# Mutations in a minibinder against a YwqK family antitoxin

## The starting interface

The starting design was a 66-residue minibinder that laid its helix across the strands of its target, a YwqK family antitoxin from a Flavobacteriales bacterium. All structures and changes in binding described here were predicted, not measured.

Target sequence: MKVIILSIALFTAVSLSAQDATGTKYNADGSVHSTCVIEGDHVWVTEYYSDGSVKEKGSYYRTLPDGPWERYDASGDLVVRGYFRQGRRDGRWQFFKTTDGGQMELYYETGVMVSGERYNAGGEVVEKR

Starting binder sequence: MSDEKVTVTKLEDGSLRVDVTVDGKLETRIINVKNSKLQRMMIENFALWVVAIINGEKEAKELSKQ

The predicted pose of the binder on its target:
Amino acid sequence: MKVIILSIALFTAVSLSAQDATGTKYNADGSVHSTCVIEGDHVWVTEYYSDGSVKEKGSYYRTLPDGPWERYDASGDLVVRGYFRQGRRDGRWQFFKTTDGGQMELYYETGVMVSGERYNAGGEVVEKR
Amino acid sequence: MSDEKVTVTKLEDGSLRVDVTVDGKLETRIINVKNSKLQRMMIENFALWVVAIINGEKEAKELSKQ
Repeated sequence: MKVIILSIALFTAVSLSAQDATGTKYNADGSVHSTCVIEGDHVWVTEYYSDGSVKEKGSYYRTLPDGPWERYDASGDLVVRGYFRQGRRDGRWQFFKTTDGGQMELYYETGVMVSGERYNAGGEVVEKR
Repeated sequence: MSDEKVTVTKLEDGSLRVDVTVDGKLETRIINVKNSKLQRMMIENFALWVVAIINGEKEAKELSKQ
């Protein structure tokens, strides 16, 4: 009677799934275009400028935008930070490149802006709604 | 004239070029994953992101005018 050993290495199947969902994508010039990481129900995506600096970041829960989302300019400065919950704008949304060097903060509940504030470069509130 | 338009173009390597236009402002992203459910998720969510930025900028601009 022959003893059958059923040891199976599944690296190939895992590798194909990781290549589809987690990994690095490149521009034609070889620079990094984006990275994608999947951990359970969470997905984290980062997109880069051709010089390797971060351009955008986004996070997802159960296929919907959820948590922080950010946009940077080519100099590496944050220009937008906002939050999603279950695919809708929710909480604080910041826009940093105002003409006076300050920022705008908008507040959302389930996709609807409910208030907003403008700050000057010194961090003082100069407009409020 | 506040329009939202999403156009998806399949490229030769199987990736997708997603063009989102809101209020005449175009944003483009390449989505190069093979899983069709993940592709759909990423297309829809990129569109949500672009709309959120452009509408948020408009709302912020309106706040500054007063």

Midway along the helix, binder W49 hydrogen-bonded to target E56 and lay against target W69, E70, R71, F84 and W93. Earlier in the helix, binder M41 and N45 met target Y60. Further along, binder E59 formed a salt bridge with target R89, and binder A60 and L63 covered target M104. From the binder's third strand, E27 paired with target R71, and R29 with target E47 and E56.

Each mutant of the binder was made from the best design so far and compared with it. Only mutations described as kept were carried forward.

## The middle and C-terminal end of the helix

Predicted binding to the target, given A60Q, dropped. Alanine had rested on target M104, and the mutant could not be placed reliably. A polar amide may be a poor partner for this nonpolar patch.

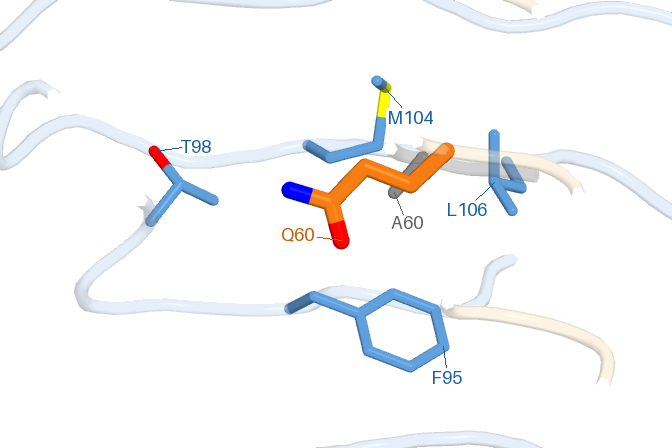
A60Q, with the old side chain in gray, the new one in orange and target F95, T98, M104 and L106 in blue. Only one of the repeated predictions is pictured each time, with dashes for its possible hydrogen bonds; the text goes by what most predictions agree on, which may be fewer bonds.

Versus the best design so far, the E27D/N32S/W49H mutant was probably a far weaker binder. Its position on the target was uncertain. The mutations shortened the acid paired with target R71, altered a loop residue touching target K25, and shrank the central aromatic ring. Lost aromatic packing is a plausible cause, but the effects were not separated.

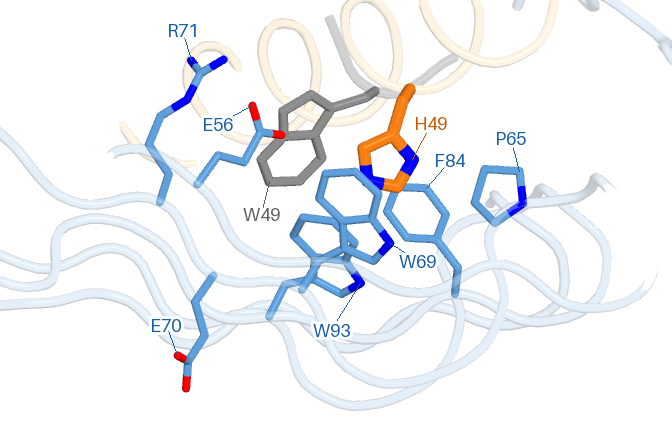
W49H among target E56, W69, R71, F84 and W93.

With W49T/I53A/E59K, the expected result was a large loss of binding. No dependable complex emerged. Threonine and alanine offered less surface where W49 and I53 had lain against target R71, and lysine put a positive charge where E59 had paired with target R89. Any of these could have contributed.

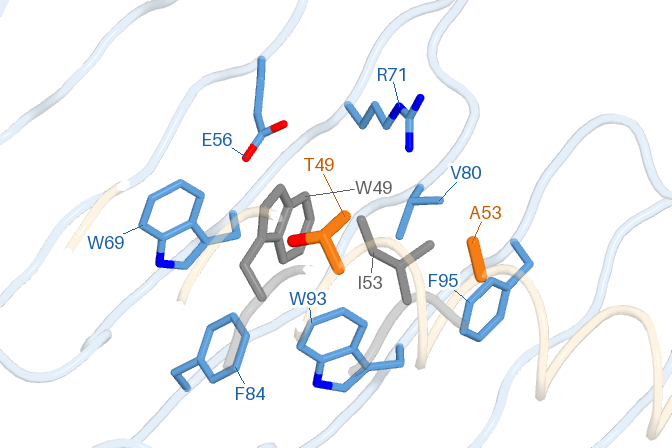
W49T and I53A near target W69, R71, V80, F84 and W93.

## Along the helix and the third strand

The complex formed with the binder bearing M42F was likely tighter than with the best design so far. Methionine, early in the helix, had made no consistent contact, whereas phenylalanine reached target V45 and Y60. Its rigid ring probably covered nonpolar surface that had gone unused. Although binder Q66 no longer lay against target R129, M42F was kept.

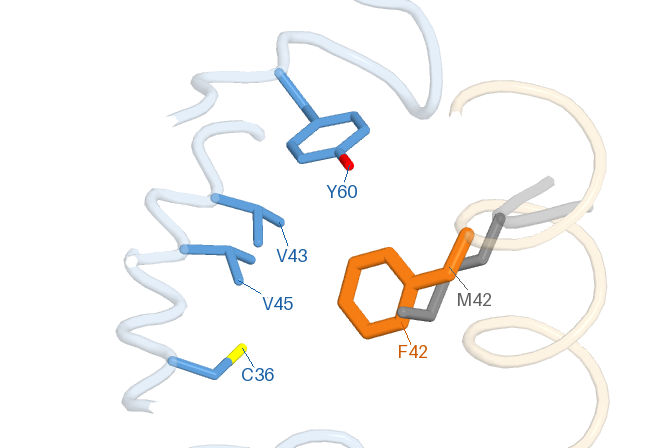
M42F beside target C36, V43, V45 and Y60.

In the W49F mutant, modelled binding was much weaker than in the best design so far, and no reliable placement was found. Phenylalanine is smaller than tryptophan and lacks the ring NH that bonded to target E56. This version of the binder may have depended on either feature to stay seated.

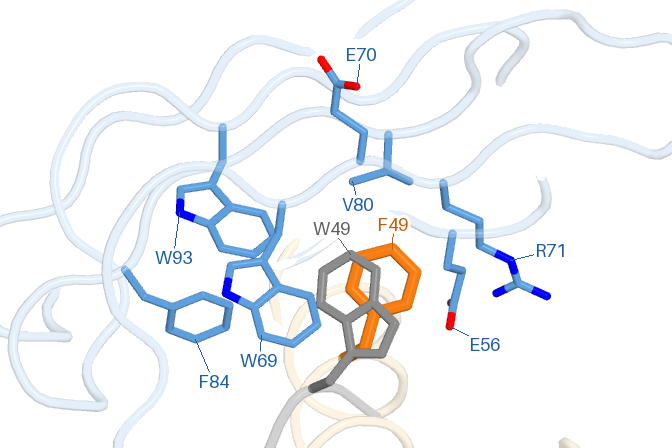
W49F among target E56, W69, R71, F84 and W93.

Computed binding, given D3E/I30V/E57Y, fell sharply. Binder D3, in a loop, had made no lasting contact, I30 on the third strand had grazed target H33, and E57 on the helix had leaned on target F95. The mutant gave no trustworthy structure, and these modest contacts did not explain so large a loss.

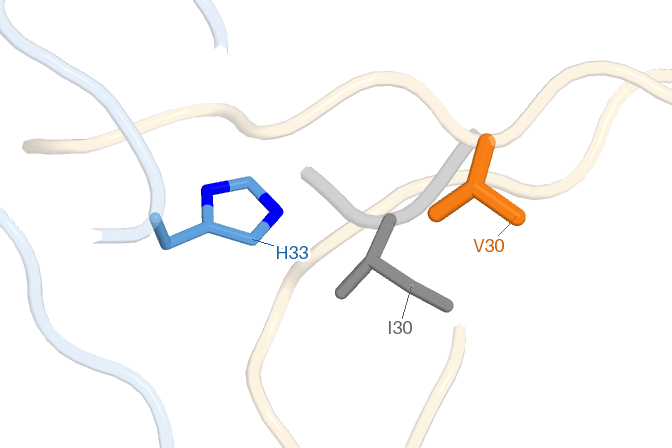
I30V near target H33, with the mutant overlaid on the earlier design's pose.

Compared with the best design so far, the N45G mutant was predicted to be a far stronger binder. Asparagine had contacted target Y60 and P65 and hydrogen-bonded to the backbone of target T63. Glycine only brushed target Y60, P65 and W69, and the binder shifted. Although glycine usually destabilizes a helix, removing the side chain may have let this one settle better against the target. N45G was kept.

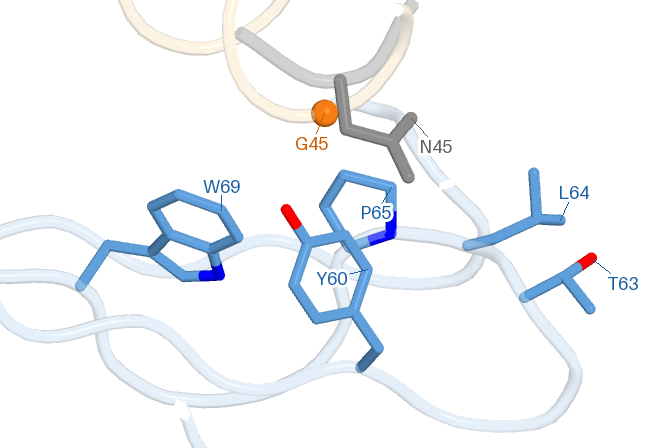
N45G facing target Y60, T63, L64, P65 and W69.

When the binder took on I53E, the predicted result was a loss of binding. Glutamate retained this helix position's contacts with target R71 and V80 and added a salt bridge to that arginine. However, the binder moved, its E27 lost the bridge to the same arginine, and its L63 traded target M104 for M113. The new ion pair may merely have replaced an old one while putting charge beside a valine.

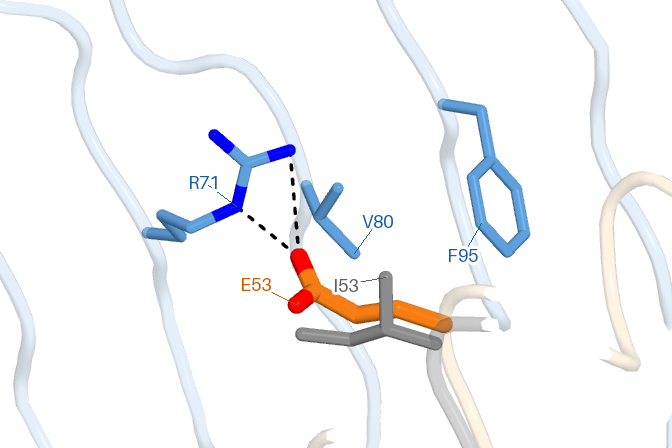
I53E beside target R71, V80 and F95.

The complex with the A60W mutant was likely about as tight as with the best design so far. Tryptophan preserved alanine's contacts with target M104 and L106 and extended to target G116, E117, R118, E127 and R129. As the helix shifted, binder L48 replaced A52 against target F84, while binder I53 and E57 left target V80 and F95, respectively. Nonpolar bulk was tolerated, but gains and losses apparently cancelled.

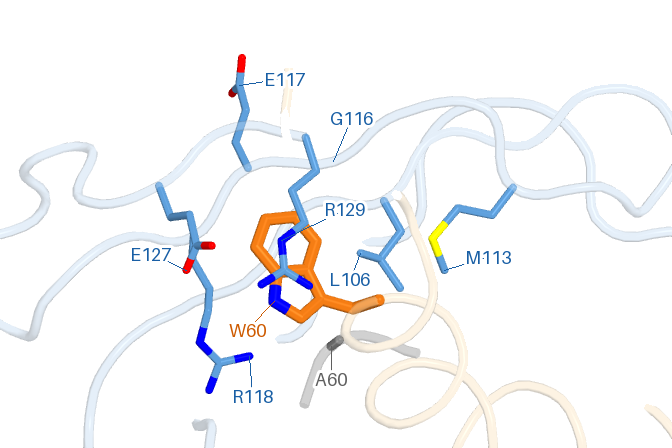
A60W near target L106, G116, R118, E127 and R129.

In the I43L mutant, predicted binding was about as strong as before. The binder shifted, but neither isomer at this helix position held a contact with the target, consistent with a site outside the interface.

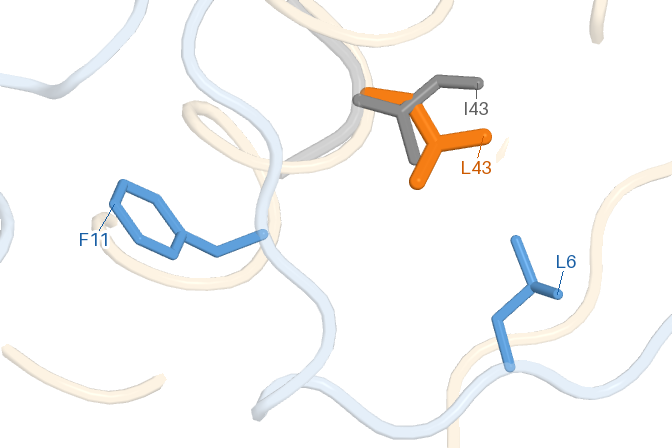
I43L with target L6 and F11.

Modelled binding, given W49F in the binder that now carried G45, stayed roughly level. Phenylalanine still lay against target E56, W69, E70, R71 and W93, but lost the hydrogen bond and the contacts with target V80 and F84. Among other adjustments, binder L48 reached target F84 and binder Q66 hydrogen-bonded to target R129. Only N45G distinguished this mutant from the earlier W49F, suggesting that a better-seated helix could absorb a previously costly change.

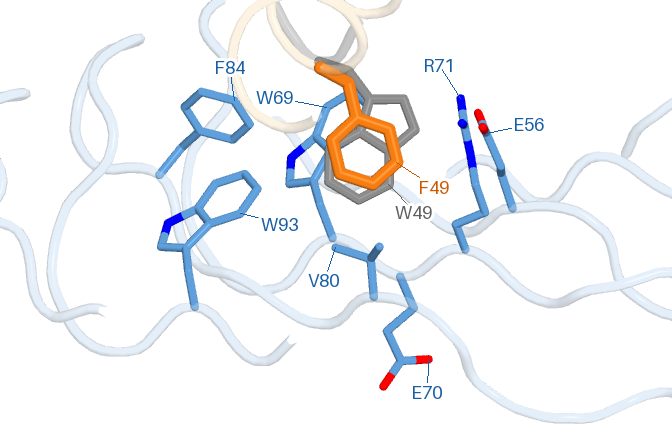
W49F among target E56, W69, R71, V80, F84 and W93.

Versus the best design so far, the Q39L mutant was probably an equally good binder. Despite a shift in pose, neither side chain at this early helix position engaged the target steadily, so the added hydrophobic surface presumably found no partner.

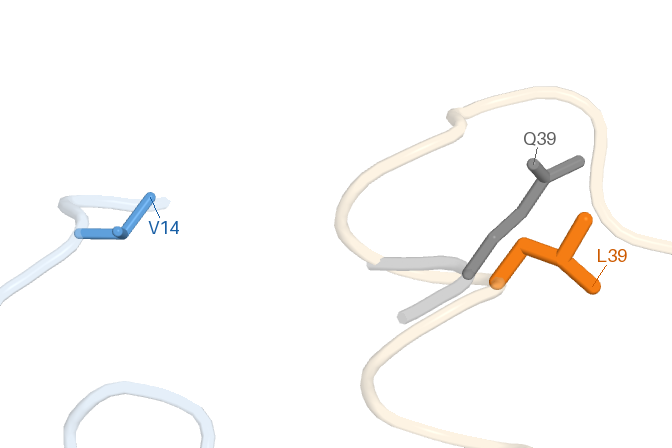
Q39L with target V14.

With F42Y, the expected result was essentially no change in binding. Phenylalanine had by now contacted target V43, V45 and Y60, of which tyrosine retained only V45. The shifted binder brought its V6 and T7 against the target's N-terminal segment, which may have offset the reduced ring packing.

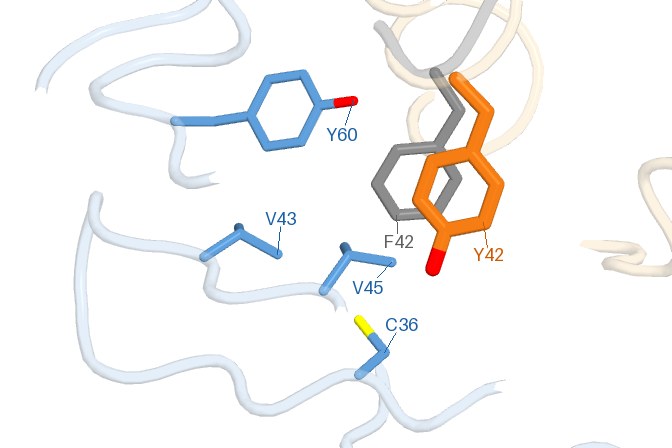
F42Y beside target C36, V43, V45 and Y60.

The complex formed with the binder bearing M41L/A52N/N55V was likely looser than with the best design so far. Along the helix, leucine preserved methionine's contacts with target V43, Y60 and T63, and position 55 still only skimmed target R89. Binder N52 occupied alanine's place against target F84, R89 and W93, adding a hydrogen bond to the arginine. A larger, polar group may have suited that aromatic surface poorly, but the pose also shifted and no mutation was tested alone.

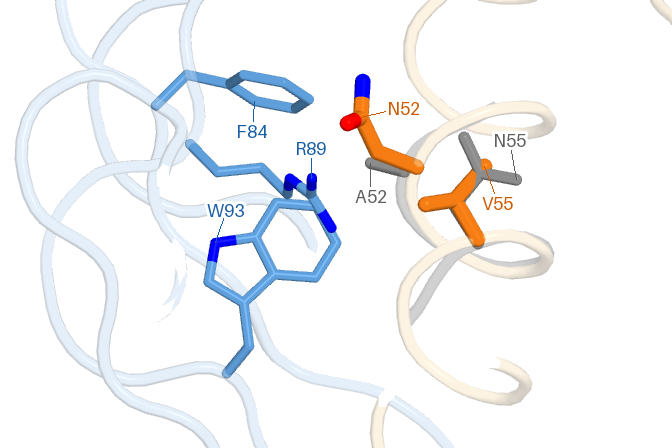
A52N and N55V near target F84, R89 and W93.

In the A47I mutant, computed binding was about as strong as in the best design so far. The binder moved, but the larger side chain, like alanine before it, found no stable contact from this helix position.

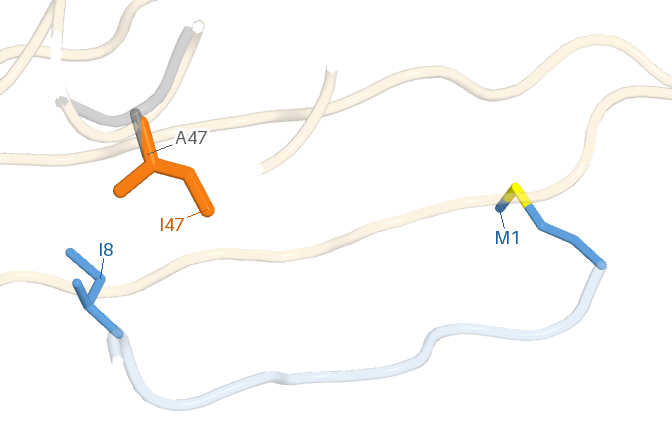
A47I with target M1 and I8.

## The edges of the interface

Predicted binding, given R29K/N32L/E44R, rose. On the third strand, lysine preserved the salt bridges to target E47 and E56. In the following loop, N32 had by now only grazed target K25, whereas leucine lay against target K25 and H33, and binder V33 also reached that lysine. On the helix, R44 met target L64, where glutamate had made no steady contact. The added packing probably helped, although no single mutation could be credited. All three were kept.

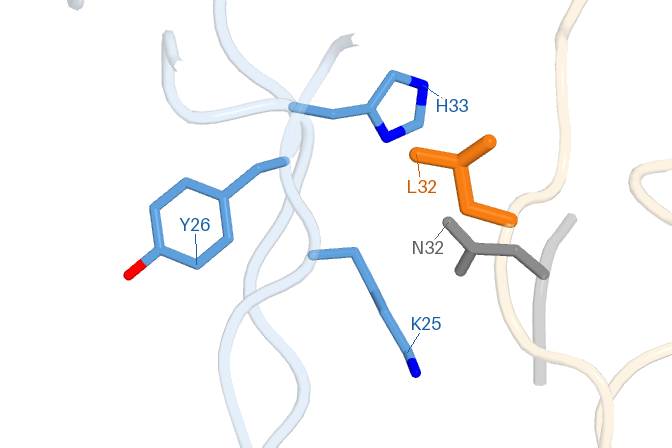
N32L beside target K25, Y26 and H33.

Against the best design so far, the E57Q mutant was predicted to bind about equally well. Both side chains rested on target F95, suggesting that this helix contact depended on shape more than charge.

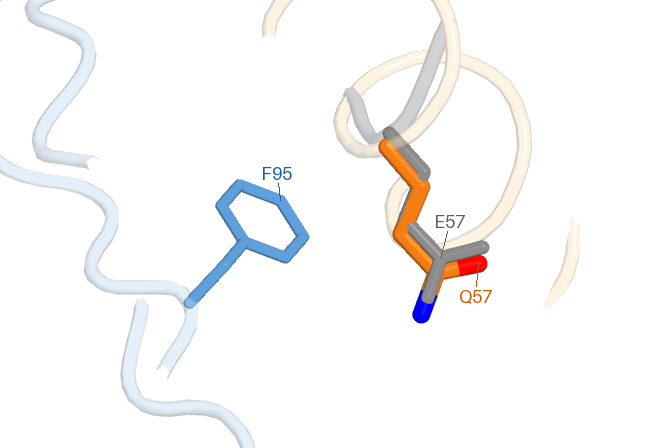
E57Q beside target F95.

When the binder took on E59P, the modelled result was a large loss of binding. Glutamate had paired with target R89, hydrogen-bonded to target Y108 and touched target M113. The mutant adopted a different pose, with proline against target W69 and F84. Proline cannot make those polar interactions and lacks the backbone NH that a helix uses, so it may have disrupted both the contacts and the helix.

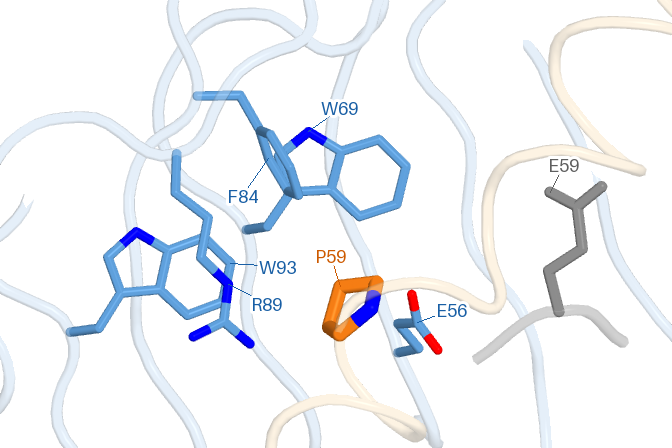
E59P with target E56, W69, F84, R89 and W93, the old binder overlaid on the new pose.

## The interface as a whole

The best design overall carried R29K/N32L/M42F/E44R/N45G. Its interface was modelled with confidence, and it was predicted to bind far better than the starting design.

Final binder sequence: MSDEKVTVTKLEDGSLRVDVTVDGKLETKIILVKNSKLQRMFIRGFALWVVAIINGEKEAKELSKQ

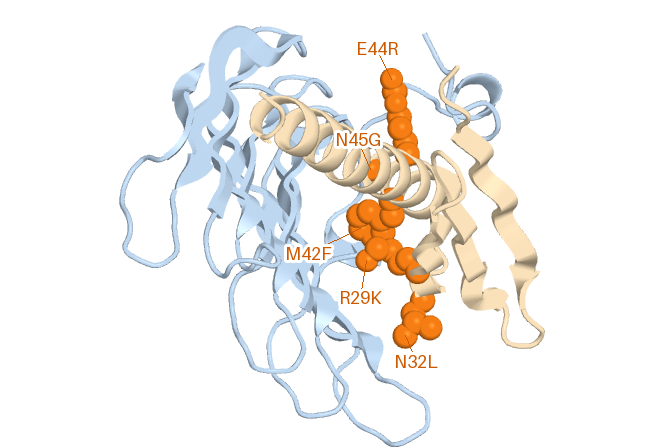
The final complex, with the target in pale blue, the binder in pale orange and side chains that differ from the start as orange spheres.

The predictions favored a helix with an aromatic ring at binder position 42, against target V45 and Y60, and glycine at 45, facing target Y60 and P65. They also favored a large aromatic at 49, against target W69 and W93. Tryptophan was the safer choice, since phenylalanine matched it only once G45 was present. Nonpolar residues appeared to suit binder positions 53 and 60 and, less certainly, 52.

Around this core, the favored design had a positive charge at 29 for target E47 and E56, and glutamates at 27 and 59 for target R71 and R89. Binder L32 and R44 extended the packing, though they were tested only together with K29. The predictions argued against glutamine at 60, glutamate at 53, proline at 59 and, in combined mutants, histidine or threonine at 49. Nonpolar substitutions at binder positions 39, 43 and 47, which did not engage the target, brought no predicted gain.